The target is a DUF7674 domain-containing protein.

Target sequence: MKTKIINTIRQWTPEAADPIAKIEHEEDTVANDLILNRLVDICLQKIYSGSVTEMERVQEIAKVVNLLYQEGNQYTRNAIENEFLTALSFEESPGSLKKHLELFPVELRKGYIKTILEN

Starting binder sequence: SGRRRRNMLRRLRRFGLTEEQWRRKRIRIHTNLFNILTDLLANGLAEDPEETRRYIAAAAERIRELQ

This is the structural model for those sequences.
Amino acid sequence: MKTKIINTIRQWTPEAADPIAKIEHEEDTVANDLILNRLVDICLQKIYSGSVTEMERVQEIAKVVNLLYQEGNQYTRNAIENEFLTALSFEESPGSLKKHLELFPVELRKGYIKTILEN
Amino acid sequence: SGRRRRNMLRRLRRFGLTEEQWRRKRIRIHTNLFNILTDLLANGLAEDPEETRRYIAAAAERIRELQ
């Protein structure tokens, strides 16, 4: 559990390699939170790049987060809800929420809606 | 709820937001969700119309609570 979030993201998300190297010295729960926040920034930058290739990367990153969300314990699901989904929901540009919902696998999408409604 | 309060405190500290700034963001987020789901339902695009209606009602309630 301690490193499952970091190890999975490192394995499947090349964009996270440098961010992980910079935060890996932190306490595990802090590092988990920081990398999830950083994935939000990475995804948002790619979404608004206007690039089809970058958008495909967002869908792949969402699949990695969804794997953790479905397979993780309660700590992992809570971390994703608090540090990825809630943080992502702070974006208030026109159409941003709709785009997020369209890009996500069904399980993560349901978690996103639930997370918003709980806030 | 206790979870909502804990999430709020974390967000206020992490993002440097006042309680009022956080309340305004929540109103906007719930309003956006309400509109998206309402449009999906109106256009016959909701994968689960009954669930979508429940979410719409929940979003409307949250907007009222936050005002």

All structures and effects of sequence changes were inferred from computational predictions, not measured.

## Position 11

With arginine 11 changed to valine, the binder was predicted to hold the target more tightly. In the first helix, Arg11 had reached the target's Asn82, Glu83, Thr86 and Phe90. Valine kept only Phe90, giving up a salt bridge and a hydrogen bond, so a compact nonpolar group probably suits the edge of that ring. This mutant became the working design.

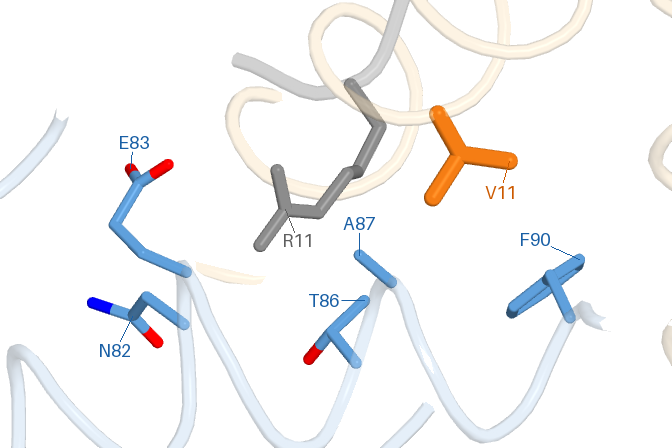
Arginine 11 to valine, with the old side chain gray, the new one orange, and target residues including Asn82, Glu83 and Phe90 blue. Dashes in these pictures mark polar contacts in a single prediction; the text goes by what most predictions agree on, which may be fewer bonds.

## Position 3

In terms of predicted binding, arginine 3 to glutamate was neither a gain nor a loss. This first-helix arginine had paired with the target's Glu81 and Glu118 and hydrogen-bonded to its Asn82. Glutamate found no lasting partner, suggesting those links were dispensable. The working design stayed as it was.

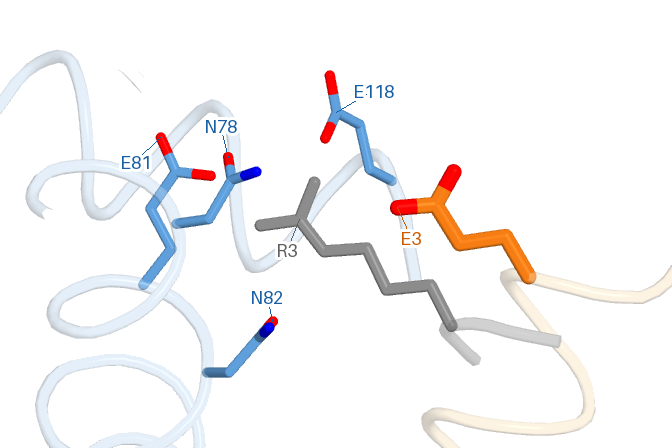
Arginine 3 to glutamate near target Glu81, Asn82 and Glu118.

## Position 15

Changing phenylalanine 15 to threonine made little difference to modelled engagement of the target. Both side chains rested against target Phe90 from the first helix, so a second aromatic ring seemed unnecessary there. Phenylalanine was retained.

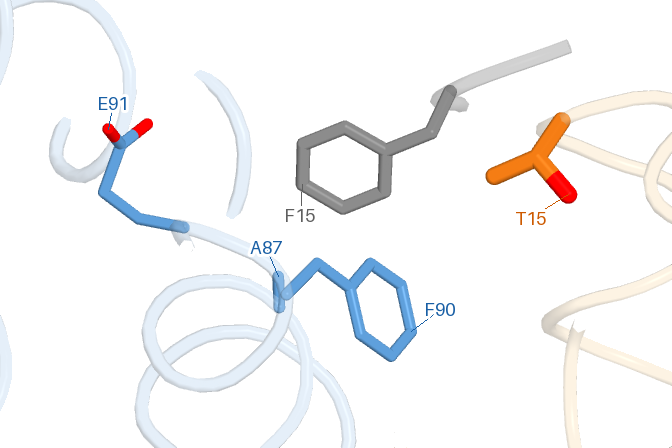
Phenylalanine 15 to threonine beside target Ala87, Phe90 and Glu91.

## Positions 7, 14 and 62

As a result of asparagine 7 to serine, arginine 14 to lysine and arginine 62 to tyrosine, predicted affinity fell. In the first helix, Ser7 kept a hydrogen bond to target Asn119 but lost target Thr86, while Lys14 exchanged the target's Asn37, Val40, Asp41 and Ala87 for Glu83. In the third, Tyr62 bonded to the target backbone at Asn119 instead of Leu117. No substitution could be singled out, and none was kept.

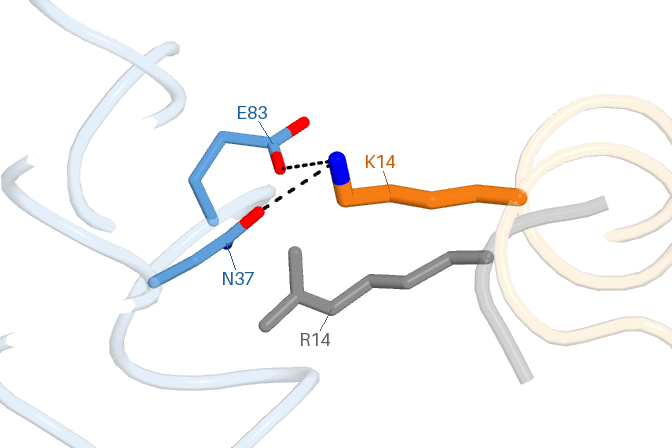
Arginine 14 to lysine near target Asn37 and Glu83, with the old binder superimposed on the new pose.

## Positions 3, 28 and 36

With arginine 3 to leucine, arginine 28 to asparagine and isoleucine 36 to glutamate, the binder was expected to bind more loosely. Position 3 lost its salt bridges, and position 28, in the second helix, lost its pairing with target Glu92. Further along, Ile36 had lain against the target's Leu97, Lys98 and Leu101, whereas glutamate reached only Lys98. A charge beside two leucines is a plausible cost, though it was not tested alone. The mutant was set aside.

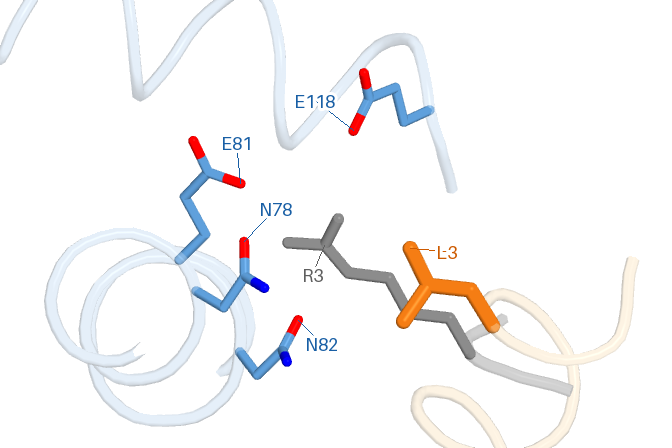
Arginine 3 to leucine near target Glu81, Asn82 and Glu118.

## Positions 3, 25 and 33

For computed binding, combining arginine 3 to lysine, lysine 25 to arginine and leucine 33 to valine was a step backward. Lys3 only grazed target Asn82, while Arg25 reproduced the second helix's contacts with target Phe90 and Glu92. On that same helix, Leu33 had spanned the target's Leu97, Ile113, Ile116 and Leu117, but valine reached only the isoleucines. Underfilling this hydrophobic patch may have contributed. The working design was unchanged.

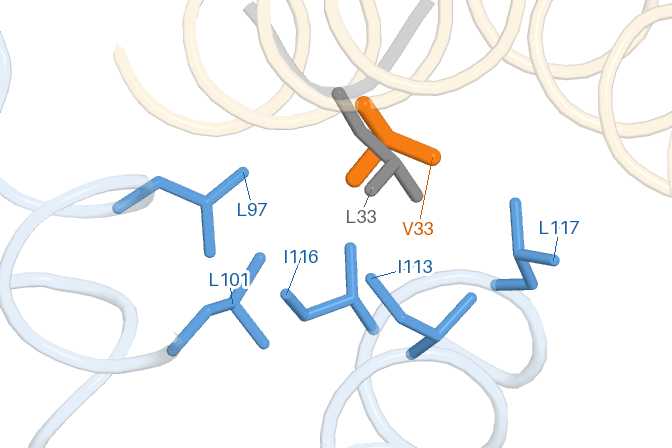
Leucine 33 to valine among target Leu97, Ile113, Ile116 and Leu117.

## Position 4

The predicted outcome of arginine 4 to lysine was essentially no change. The first-helix arginine had donated a hydrogen bond to the backbone of target Glu118, a residue that lysine merely brushed. That bond apparently mattered little, and arginine stayed.

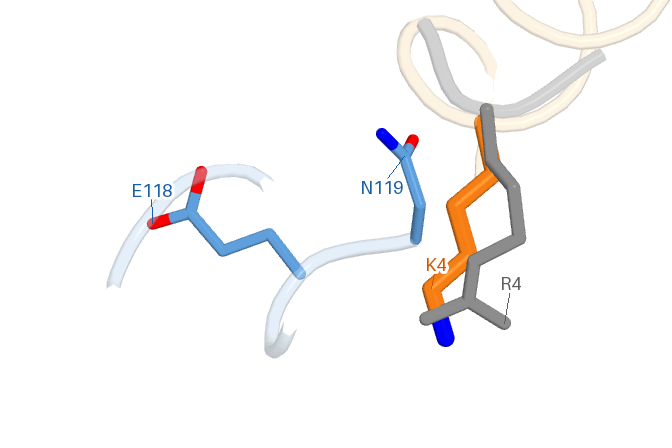
Arginine 4 to lysine beside target Glu118 and Asn119.

## Position 55

On changing tyrosine 55 to asparagine, the binder gained predicted affinity. Both residues lay against target Ile113 and Leu117 from the third helix, so the local contacts do not explain the gain. The smaller side chain may have let the binder settle differently, since its Leu17 now met target Phe90 and its Arg62 shifted a hydrogen bond from the backbone of target Leu117 to that of Asn119. This became the working design.

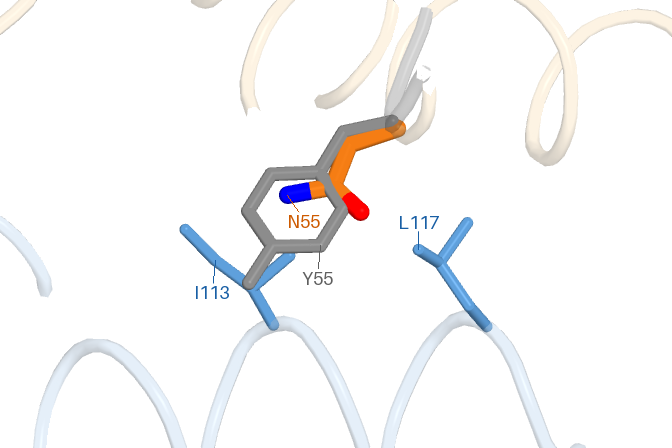
Tyrosine 55 to asparagine against target Ile113 and Leu117.

## Glutamine at position 14

With arginine 14 changed to glutamine, the mutant was predicted to bind much like the working design. Glutamine preserved the hydrogen bond to target Asn37 but gave up the target's Val40 and Ala87 and the salt bridge to its Asp41. Positive charge thus seemed optional here. The substitution was not carried forward.

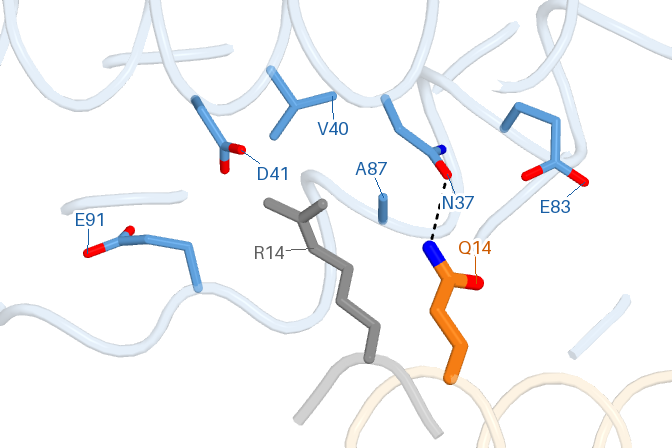
Arginine 14 to glutamine near target Asn37, Val40, Asp41 and Ala87.

## Positions 7, 33 and 58

In terms of modelled binding, asparagine 7 to glutamine, leucine 33 to phenylalanine and alanine 58 to phenylalanine together were a large step backward. Gln7 hydrogen-bonded to target Asn82 and Asn119, Phe33 lost target Leu97, and Phe58, in the third helix, met target Leu117 as alanine had. Two new rings around that leucine may have crowded the interface, consistent with binder Ile29 losing target Ile116. All three substitutions were dropped.

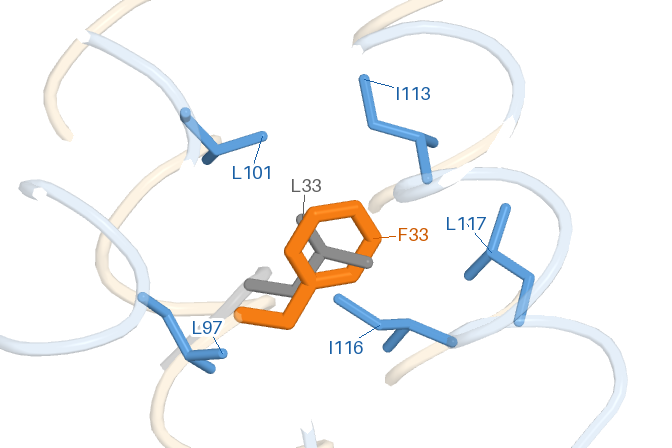
Leucine 33 to phenylalanine among target Leu97, Ile113, Ile116 and Leu117.

## Lysine at position 14

Arginine 14 to lysine, on its own, left computed engagement about the same. Lysine kept the hydrogen bond to target Asn37 and paired with target Glu83 in place of Asp41. The earlier loss involving this lysine therefore probably depended on the accompanying substitutions at 7 and 62, although the background differed. Arginine remained.

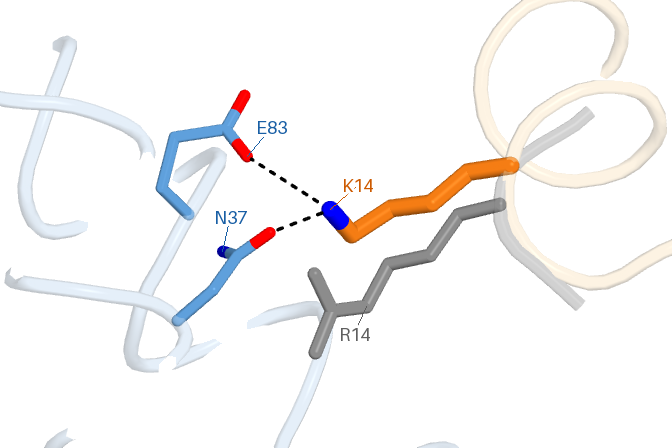
Arginine 14 to lysine beside target Asn37 and Glu83, with the old binder overlaid on the new pose.

## Positions 26, 34 and 40

As a result of arginine 26 to alanine, phenylalanine 34 to tyrosine and leucine 40 to glutamate, all in the second helix, predicted affinity rose. Ala26 stayed against target Phe90 while releasing target Ile116 and Asn119. Neither residue at 34 made a persistent contact with the target, nor had Leu40, but Glu40 formed a salt bridge with target Arg109. That charge pair is an attractive explanation, though its share cannot be separated from the others. All three entered the working design.

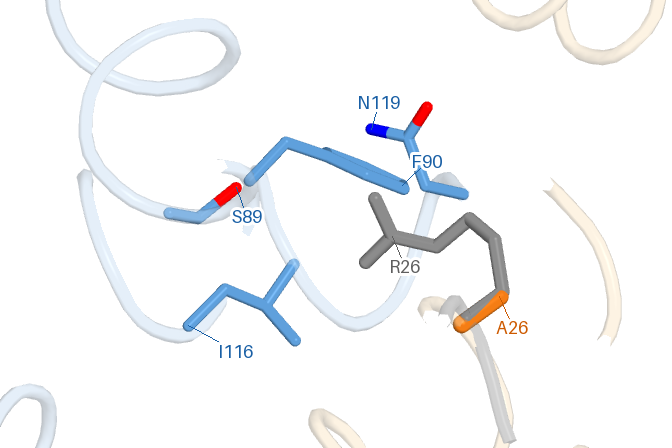
Arginine 26 to alanine near target Phe90, Ile116 and Asn119.

## Leucine at position 14

With arginine 14 changed to leucine, the binder was expected to hold the target about as well as before. Leucine touched target Ala87 but could not replace the polar links to target Asn37 and Asp41. Even the hydrogen bond shared by the glutamine and lysine single mutants thus appeared expendable. The working design kept arginine.

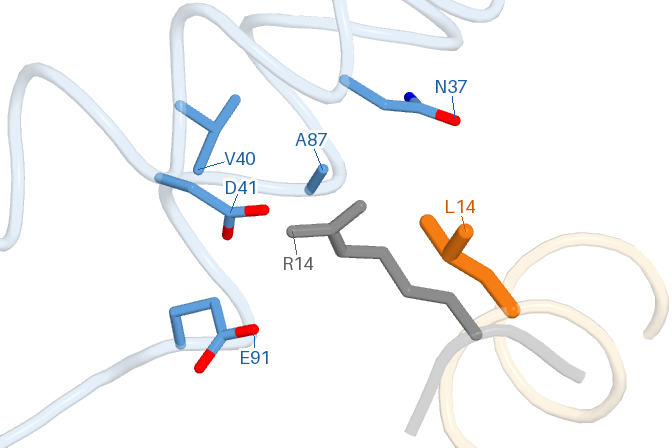
Arginine 14 to leucine near target Asn37, Asp41 and Ala87.

## Position 33

For predicted binding, leucine 33 to phenylalanine alone was a setback. The ring retained all of leucine's partners and added target Leu101, but the binder's Ile29 and His30 no longer nestled against target Ile116. The extra bulk probably disturbed its neighbours' fit. Together with the valine-containing mutant, this suggested a site sized for leucine, which was retained.

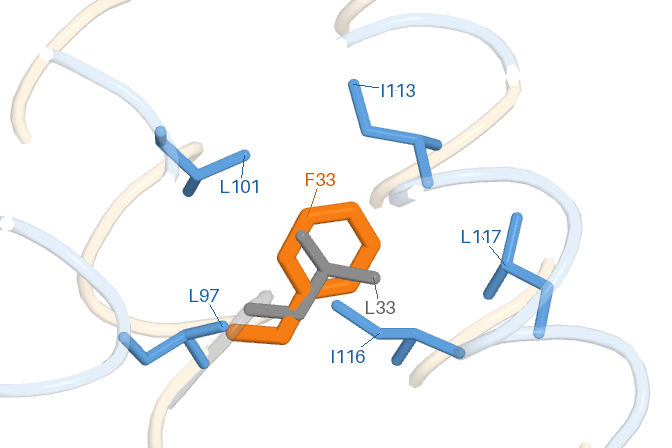
Leucine 33 to phenylalanine among target Leu97, Leu101, Ile113, Ile116 and Leu117.

## Positions 14, 29 and 30

The outcome of arginine 14 to glutamine, isoleucine 29 to phenylalanine and histidine 30 to phenylalanine was a large loss in modelled engagement. Both new second-helix rings still touched target Ile116, but Phe30 could not supply histidine's hydrogen bond to its backbone. The binder's Lys25 and Arg28 also lost their salt bridges to target Glu92. Since glutamine 14 had been tolerated alone, suspicion falls on one or both rings. The mutant was discarded.

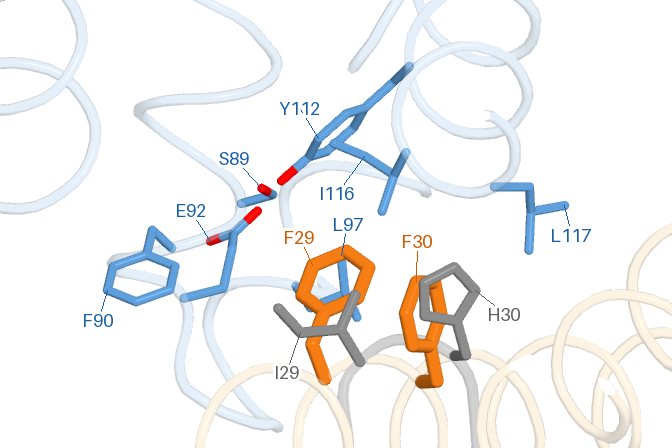
Isoleucine 29 and histidine 30 to phenylalanine near target Ser89, Glu92, Leu97, Ile116 and Leu117.

## Position 22

With tryptophan 22 changed to tyrosine, predicted affinity was neither gained nor lost. Either ring leaned on target Phe90 from the second helix. Tyrosine added hydrogen bonds to target Asn119, which perhaps only replaced bonds to water. Tryptophan stayed.

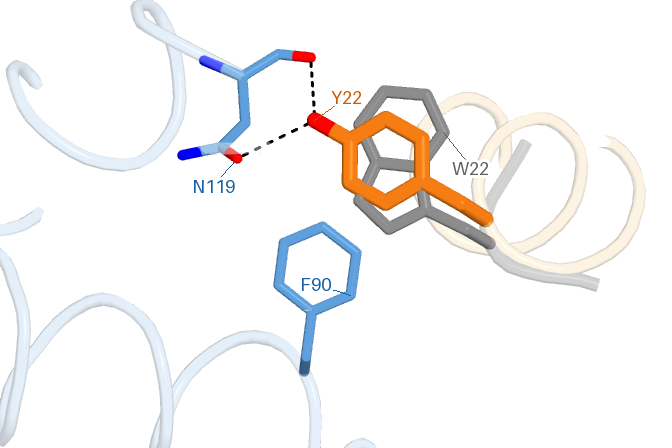
Tryptophan 22 to tyrosine beside target Phe90 and Asn119.

## The design and its interface

The best design overall carried arginine 11 to valine, arginine 26 to alanine, phenylalanine 34 to tyrosine, leucine 40 to glutamate and tyrosine 55 to asparagine. Its predicted binding was far better than the starting binder's, and its interface was modelled with confidence.

Final binder sequence: SGRRRRNMLRVLRRFGLTEEQWRRKAIRIHTNLYNILTDELANGLAEDPEETRRNIAAAAERIRELQ

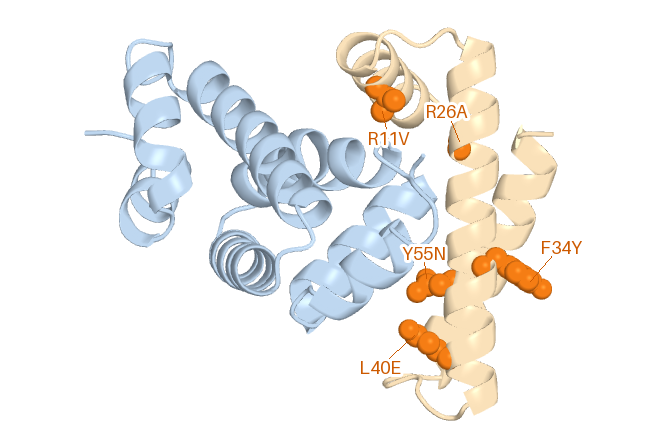
The final complex, with the target pale blue, the binder pale orange and side chains that differ from the start as orange spheres.

The predictions favor a second helix that fits closely against the target's hydrophobic Leu97, Leu101, Ile113, Ile116 and Leu117. On the binder, that means leucine at 33 and, judging from combined substitutions, aliphatic side chains at 29 and 36 and a hydrogen-bond donor at 30. They also favor compact residues alongside: valine at 11 against target Phe90, and asparagine at 55 against target Ile113 and Leu117. Alanine at 26, tyrosine at 34 and glutamate at 40, the last facing target Arg109, are supported as a set. Basic residues at 25 and 28 seem worth keeping opposite target Glu92.

Binder positions 3, 4, 14, 15 and 22 tolerated the single substitutions tried. The predictions argue against phenylalanine at 33 and, less directly, against shortening that residue, placing bulky nonpolar rings at 29, 30 or 58, or putting a negative charge at 36.